Designing a nanobody against a dirigent protein

How can a binder cover exposed hydrocarbon while also accommodating the charges around it? This site on the dirigent protein of Dorcoceras hygrometricum is built largely from loops, where aromatic rings, leucines and prolines lie among arginines and aspartates. Covering nonpolar groups releases water, but covering a charge is costly unless it finds a new partner.

The binder is a 116-residue nanobody with three binding loops, CDR1 to CDR3, numbered sequentially along the chain. All structures and outcomes here come from computation, and none has been measured.

Target sequence: MMGKPDMSKSFLIYSLIFVAAISGAFAKTGASKDPEPVDKWFAGLKKSLVPKFKFIEIYIQDIRGAANQTVWLVAQSNISATSPTFFGQVYLADNILTTTPKFESTRLGRAQGFGAFSDLEVPALFYSWILAFTSGEYKGSTLSISGRNQVLDYSSEFSIVGGTGHFRMASGIAIGANFLPRDARGIAVLKYTLYFTYY

Starting nanobody: EVKLVESGGGLVQPGGSLRLSCAASGSIFRFKNMGWYRQTPGKQRDLVADINYNGRTFYGDSVKGRFTISRDNTKNTVYLQMNSLKPEDTAVYYCYGFTIADELYWGQGTQVTVSS

In silico complex, binder last:
Amino acid sequence: MMGKPDMSKSFLIYSLIFVAAISGAFAKTGASKDPEPVDKWFAGLKKSLVPKFKFIEIYIQDIRGAANQTVWLVAQSNISATSPTFFGQVYLADNILTTTPKFESTRLGRAQGFGAFSDLEVPALFYSWILAFTSGEYKGSTLSISGRNQVLDYSSEFSIVGGTGHFRMASGIAIGANFLPRDARGIAVLKYTLYFTYY
Amino acid sequence: EVKLVESGGGLVQPGGSLRLSCAASGSIFRFKNMGWYRQTPGKQRDLVADINYNGRTFYGDSVKGRFTISRDNTKNTVYLQMNSLKPEDTAVYYCYGFTIADELYWGQGTQVTVSS
């Protein structure tokens, strides 16, 4: 049984680094509006095809090796145990979205989906996942994200390939970065910067 | 079997320097993160320093500016250069590493003692 370092002091060190990360976050909390009904939205779209532009910074709390972990190994190949790239391992995640790198900051929703180690020679995950907004001004909406994460890189670029609710027909880019290393609580912090259009 | 093997601990006077090393042996995996925690008796482990595979570093506040972490990816080895040592730095220093699948490994620890 692996011993865990005490997480409380690591959290304090972690908190001191984050001051500049708040800019561009969804700090404002107000009553959300339900997305327009699909028929009415589509009728309006047919009258005007003018894209809206959006920039969003969010943080993902990735919890592993703890009782409250949010990432789980759900499948593997018979070769995974001897593969230097963990080829064939599949992880399912239900990670917490926050407005700042701090775990206790305002929760925006969940990042849900899977990653599979899918390259025999390079440690890289194929990701297919969504951002599900459960609070704030975009409550009830999703963004769909797909791409390749070379896990040894600081950051990776992903495609935003769709959305629902407020973000119908979303298209764009997501930059994911390993913002803070995993601490004693088992929490690593990922920063996602989203650049997309929608209608 | 993957082992993390530490070296370089010992006794040093205040204001002195030590260099810790930690080598991963038996691993077919590359380590995404490597670093150091330290522990004094009766207290919780404190993060000292962390380094990603790409060389991005993170330091605990009490060591920032005095300690430097580095790594050699071809040797699966991490180093901690500890300068301007204080009696408060006296602790057991534990090397750690996270694999690309976020599996955590610990070294057995090496004693660092700073005293007159």
């Amino acid at each position: 049984m692996m011993g865990k370092p005490d997480m409380s002091k690591s959290f304090l060190i972690y908190s001191l680094i984050f001051v500049a990360a708040i800019s561009g976050a969804f700090a404002k909390t107000g009553a959300s509006k339900d997305p327009e009904p699909v028929d009415k939205w589509f009728a309006g779209l047919k009258k005007s095809l003018v894209p809206k532009f959006k920039f969003i910074e969010i943080y993902i709390q990735d919890i592993r090796g703890a009782a409250n972990q949010t990432v789980w190994l759900v499948a593997q190949s018979n070769i995974s145990a001897t593969s230097p790239t963990f080829f064939g391992q599949v992880y399912l995640a239900d990670n917490i979205l926050t407005t700042t790198p701090k775990f206790e900051s305002t929760r925006l929703g969940r990042a849900q989906g899977f990653g599979a180690f899918s390259d025999l020679e390079v440690p890289a995950l194929f990701y297919s996942w969504i951002l599900a907004f459960t609070s704030g001004e975009y409550k009830g909406s999703t963004l769909s994200i797909s791409g390749r994460n070379q896990v040894l890189d600081y950051s990776s670029e992903f495609s935003i390939v769709g959305g629902t609710g407020h973000f119908r027909m979303a298209s764009g880019i997501a930059i994911g970065a390993n913002f803070l290393p995993r601490d004693a609580r088992g929490i690593a912090v990922l920063k996602y910067t989203l650049y997309f259009t929608y209608y | 079997e993957v082992k993390l093997v530490e070296s370089g601990g010992g006794l040093v006077q205040p204001g002195g320097s030590l260099r810790l090393s930690c080598a991963a042996s038996g691993s077919i995996f590359r380590f995404k993160n490597m670093g150091w925690y330290r522990q004094t008796p009766g207290k919780q482990r404190d993060l000292v320093a962390d380094i990603n595979y790409n060389g991005r570093t993170f330091y605990g506040d009490s060591v920032k500016g005095r300690f430097t972490i580095s790594r050699d990816n071809t040797k699966n080895t991490v180093y901690l250069q500890m300068n301007s040592l204080k009696p408060e730095d006296t602790a057991v220093y534990y090397c750690y590493g996270f694999t690309i699948a976020d599996e955590l490994y610990w070294g057995q620890g090496t004693q660092v003692t700073v005293s007159s």

Each step makes one or more swaps in the nanobody and is compared with the baseline, the best design so far.

1. Y53F, in CDR2, ranks about the same, and the baseline stands. Either ring rests against target L152, although the binder settles a little differently and its framework Y37 now touches target D183. The tyrosine hydroxyl appears dispensable, as might be expected beside a leucine, whose side chain cannot hydrogen-bond.

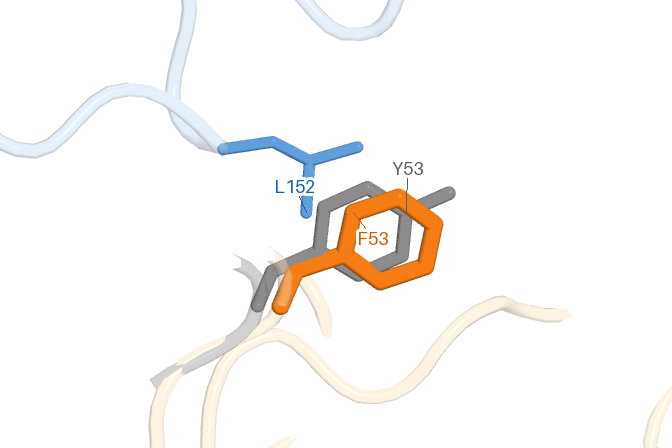
Y53F beside target L152, with the old side chain gray, the new one orange and target residues blue, as in all the close-ups. Throughout, dashed lines are the polar contacts of just the one model drawn; the text counts only contacts that most of the models share.

2. F31V, in CDR1, ranks worse. The phenylalanine only grazes target L152, and valine makes no lasting contact. The larger changes lie elsewhere: binder F29 and E103 leave target F86, and binder R30 leaves target P123. The ring at 31 may support the shape of its loop, so that shrinking it displaces the residues that do touch the target.

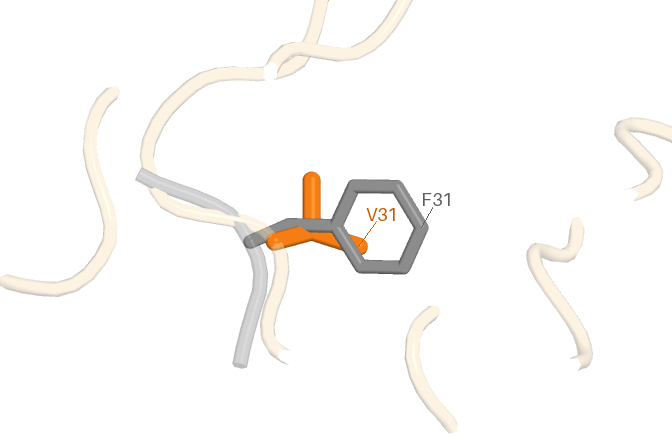
F31V, with no target residue near enough to be drawn.

3. I28M/Y53L/R56I/E103L ranks far worse, and the complex can no longer be modelled with confidence. Across the three loops, the old side chains meet target T82, L152, Y154 and F86, respectively, with binder R56 also supplying a hydrogen bond. The replacements are all nonpolar, but without a reliable structure we cannot say which fits badly.

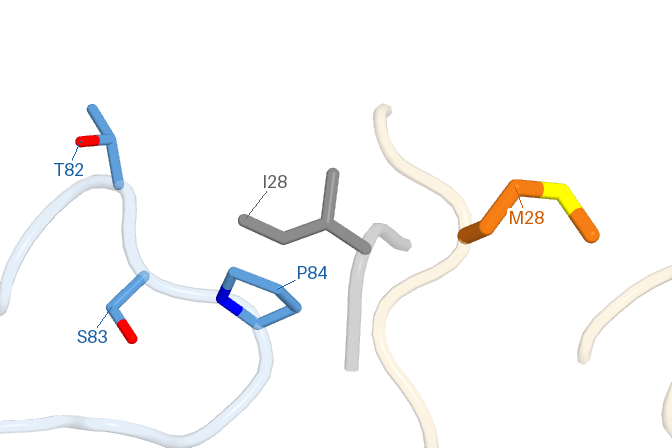
I28M with target T82, S83 and P84.

4. F98E, in CDR3, ranks better and becomes the baseline. The phenylalanine lies against target R182, whereas glutamate forms a salt bridge with it. The binder repositions, and its Y37 gains a hydrogen bond to the backbone of that same arginine. There are apparent costs: binder E103 leaves target F86, and binder D102 approaches the like charge of target D62. Since this is a lone swap, the gain belongs to it, most likely because a carboxylate complements the arginine better than a ring does.

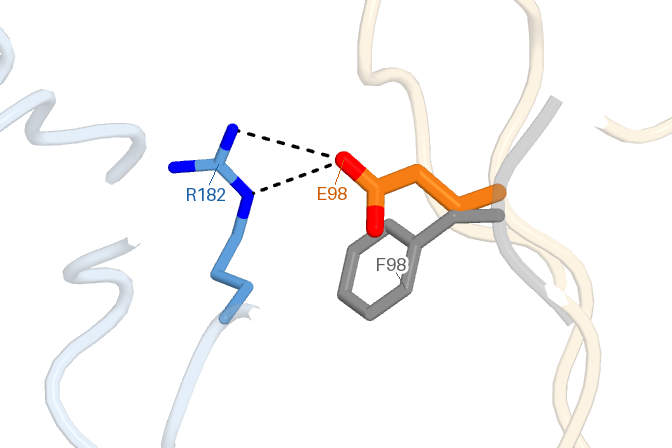
F98E with target R182.

5. With R56F/E98Y/T99L/I100Y, the design ranks worse. In CDR3, Y98 hydrogen-bonds to target R182 but cannot pair with its charge, and binder D102 loses its own salt bridge there. Binder L99 gives up threonine's contact with target F86, Y100 trades target T85 for L152, and F56 stays against target Y154. New hydrogen bonds from binder K32, N52 and N54 to target residues 151–153 do not compensate. Losing both salt bridges is a plausible cause, though the swaps cannot be separated.

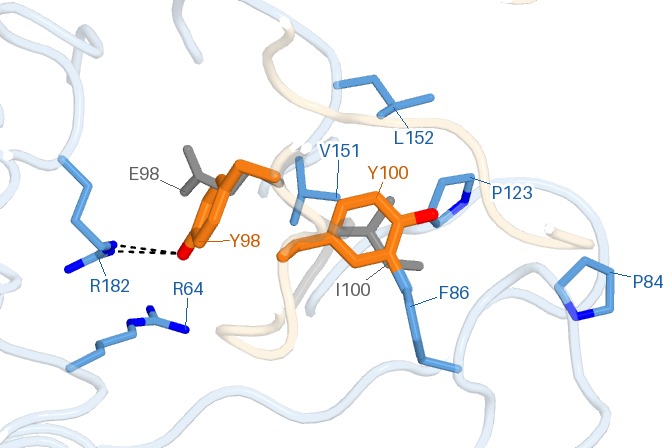
I100Y and E98Y amid target R64, P84, F86, P123, V151, L152 and R182.

6. R30Q/D50L/R56Y/F58M also ranks worse. Binder Q30 loses arginine's contacts with target P123 and L152, and Y56 no longer holds target Y154. Leucine at 50 still meets target P181, as aspartate does, but M58 keeps only P181 of the L180–P181 pair that phenylalanine covers. Packing thins in both CDR1 and CDR2, which may explain the decline.

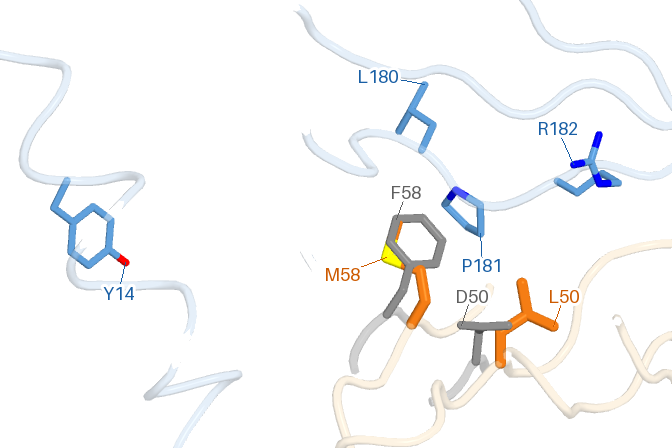
F58M and D50L near target Y14, L180, P181 and R182.

7. N33F/D50N/R56Q/L104K ranks far worse, leaving no dependable placement for the binder. In the baseline, binder D50 and R56 touch target P181 and Y154, while N33 and L104 have no regular partner. The swaps remove two charges from CDR2 and add bulk to CDR1 and a charge to CDR3. The contacts do not reveal which matters.

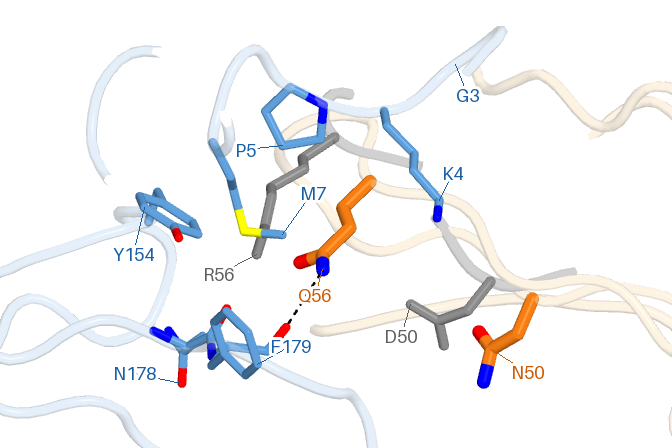
R56Q and D50N with target G3, K4, P5, M7, Y154, N178 and F179.

8. The set R30G/Y53F/N54L/G55Y ranks far worse. Glycine at 30 has no side chain to reach target P123 and L152. Leucine at 54 touches target L152 but cannot make asparagine's hydrogen bond to its backbone, and Y55 finds no partner. Binder I28, T99 and A101 lose contacts too. Y53F is neutral alone and keeps its contact here, so suspicion falls on the other three swaps, including the two that alter backbone freedom by adding or removing glycine.

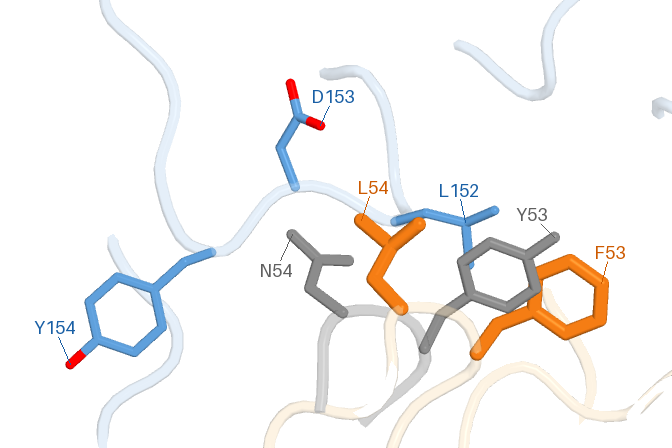
N54L and Y53F beside target L152, D153 and Y154.

9. Y53M, on its own, ranks far worse. Methionine still touches target L152, but the binder moves, and its R30 loses both target P123 and L152. Extra contacts near target R182 and D183 do not make up for this. Since phenylalanine is tolerated at 53, the likely requirement is a flat, rigid ring that a flexible nonpolar chain cannot imitate.

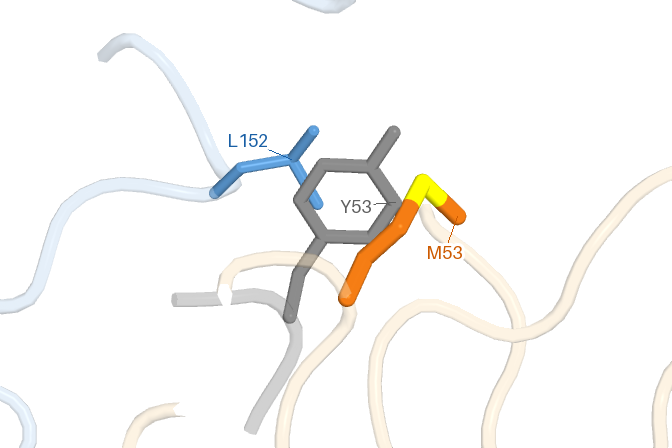
Y53M with target L152.

10. I100F ranks far worse, with no trustworthy model of the complex. This CDR3 isoleucine nestles among target T85, F86, F117, P123 and V151. Phenylalanine suits that mostly nonpolar setting in character, but probably not in shape. Tyrosine does find a placement in step 5, alongside other swaps and in a design that ranks worse, so a ring seems awkward here without being strictly excluded.

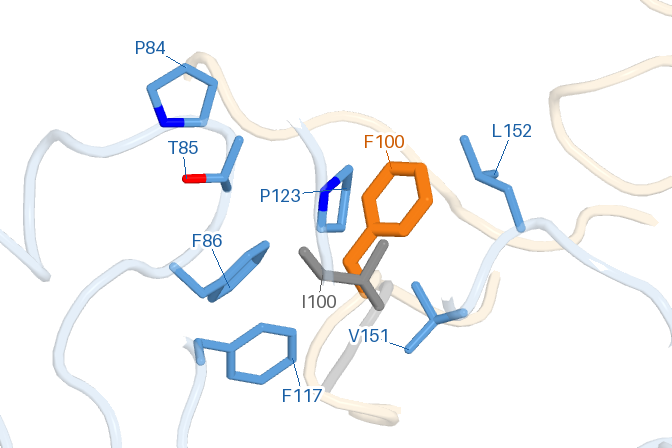
I100F among target P84, T85, F86, F117, P123, V151 and L152.

11. For N33F/N54I/R56M/Y105Q, the design ranks far worse and its docking becomes uncertain. Isoleucine cannot supply the hydrogen bond from binder N54 to the backbone of target L152, and methionine replaces the arginine lying against target Y154. Binder positions 33 and 105 have no stable contact to lose. N33F also appears in step 7, but is not isolated in either case.

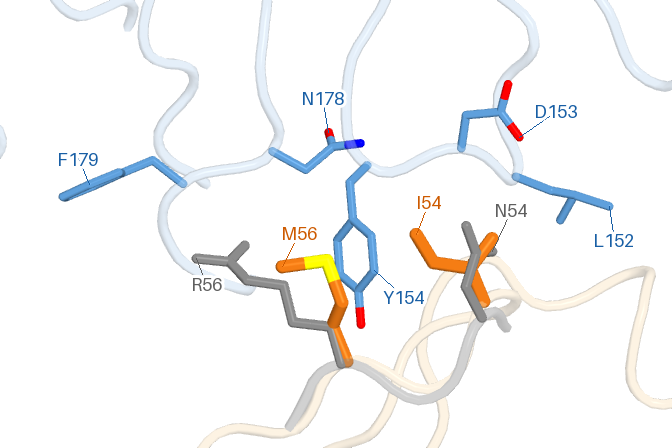
R56M and N54I, laid onto the earlier design's pose, with target L152, D153, Y154, N178 and F179.

12. F58D, in CDR2, ranks far worse. The ring covers target L180 and P181, and aspartate holds neither. As the binder reorients, its F29 leaves target P84 and its Y37 loses the backbone hydrogen bond to target R182. A short, charged side chain is presumably a poor cover for a leucine and a proline, which offer it nothing in exchange for lost water.

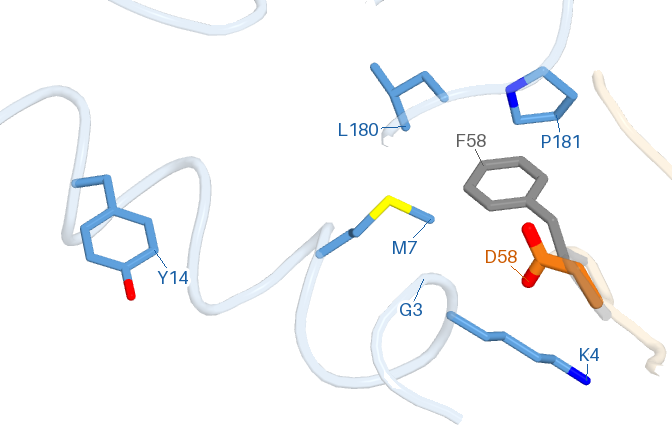
F58D with target G3, K4, M7, Y14, L180 and P181.

13. Y53W ranks level with the baseline and is not kept. Tryptophan maintains the contact with target L152. Binder Y37 gains a hydrogen bond to the backbone of target D183, while binder R30 loses target P123. Three aromatic residues now perform alike at 53, which strengthens the inference that having a ring matters more than its size.

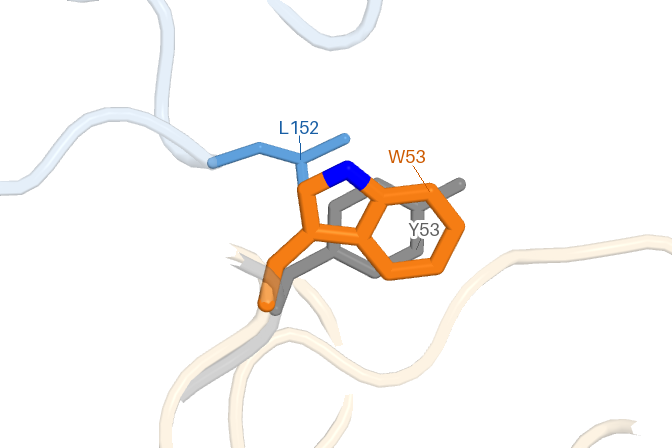
Y53W against target L152.

14. F29Y/G55S/F58Y/D102E, a fairly conservative set, ranks worse. Binder Y29 keeps target F86 but loses P84, Y58 still covers target L180 and P181, and S55 makes no contact. The longer E102 forms salt bridges with both target R64 and R182, though it remains near target D62. Meanwhile, binder T99 and I100 lose target F86 and F117, respectively. The added salt bridge may come at the expense of CDR3 packing, but no single swap can be blamed.

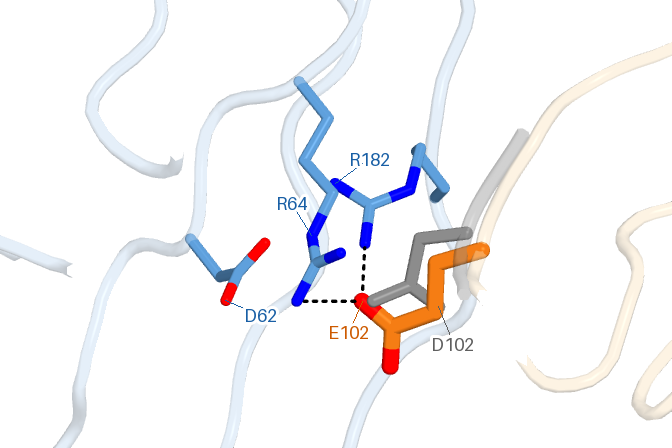
D102E with target D62, R64 and R182.

15. F29L/R30Y/T57S/T99N ranks better, and all four swaps enter the baseline. In CDR1, L29 keeps target P84 but releases F86, while Y30 adds target P84 to arginine's contacts with P123 and L152. Binder N99 touches target F86 as threonine does, and position 57 stays out of contact. A tyrosine ring spread over two prolines and a leucine is an attractive explanation. It is unproven, however, and binder I28 and A101 each lose a contact.

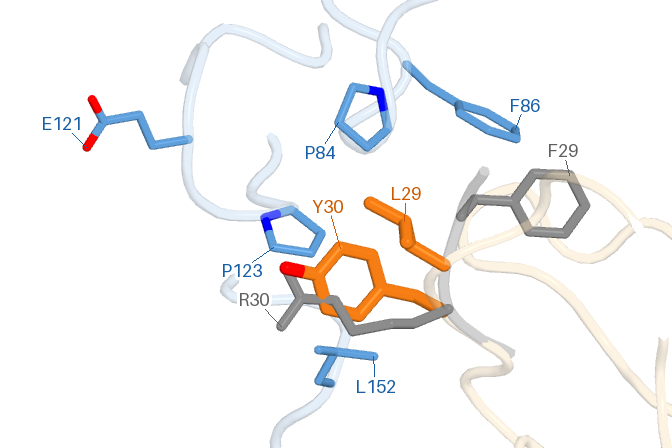
R30Y and F29L with target P84, F86, E121, P123 and L152.

16. Y30R/K32Y/R56E/E103R ranks far worse and yields no convincing bound structure. It removes the ring at 30 from target P84, P123 and L152, and puts a ring where binder K32 meets target V151. It also reverses two charges, at binder 56 beside target Y154 and at the non-contacting 103. Arginine at 30 is present in earlier baselines, so the other swaps or their combination are likelier causes.

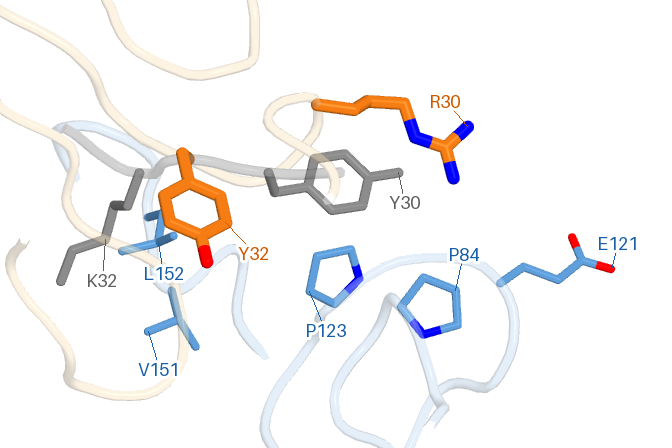
Y30R and K32Y near target P84, E121, P123, V151 and L152.

17. L29F/Y30R/N54Q/N99D ranks better and is adopted. The first two swaps restore the original CDR1: F29 meets target F86 instead of P84, R30 touches only target L152, and I28 regains target T82. Glutamine at 54 trades asparagine's bond to the backbone of target L152 for hydrogen bonds to target D153 and the backbone of Y154, plausibly through its longer reach. Binder D99 stays against target F86 and forms no salt bridge, so its contacts do not explain the gain. The credit cannot be divided, but the CDR1 swaps of step 15 are evidently not essential.

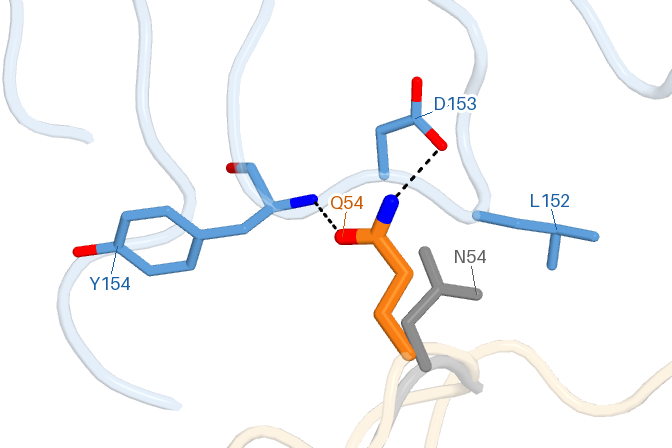
N54Q with target L152, D153 and Y154.

The design from step 17 is the best overall. It differs from the start by N54Q/T57S/F98E/T99D, ranks far better, and has a confidently predicted interface.

Final nanobody: EVKLVESGGGLVQPGGSLRLSCAASGSIFRFKNMGWYRQTPGKQRDLVADINYQGRSFYGDSVKGRFTISRDNTKNTVYLQMNSLKPEDTAVYYCYGEDIADELYWGQGTQVTVSS

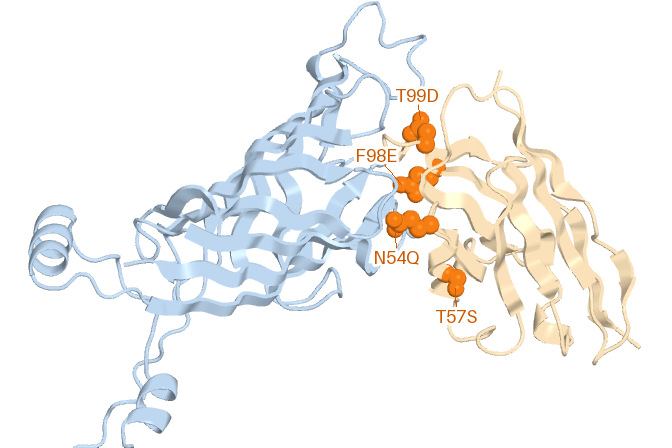
The whole final complex, with the target pale blue, the binder pale orange and the side chains that differ from the start as orange spheres.

What does this target want from a binder? The predictions favor a CDR3 that combines acids with compact nonpolar side chains. Glutamate at 98, the only improvement shown in isolation, pairs with target R182, and aspartate at 102 pairs with target R64 and R182. Between them, isoleucine at 100 fits the patch formed by target T85, F86, F117, P123 and V151, while alanine at 101 lies against target F86, Y91 and F117. Framework Y37 adds hydrogen bonds to the backbone of target R182 and A184.

In CDR2, the predictions favor an aromatic residue at 53 against target L152 and phenylalanine at 58 over target L180 and P181. A polar amide at 54 and arginine at 56 also look suitable beside target residues 152–154, though these positions change only in groups. CDR1 accepts more than one pairing at 29 and 30, but appears to need its ring at 31.

The clearest swaps to avoid are methionine at 53, aspartate at 58, phenylalanine at 100 and valine at 31. In these models, extra hydrophobicity is no guarantee of improvement, and each side chain must suit the shape and charge of its surroundings.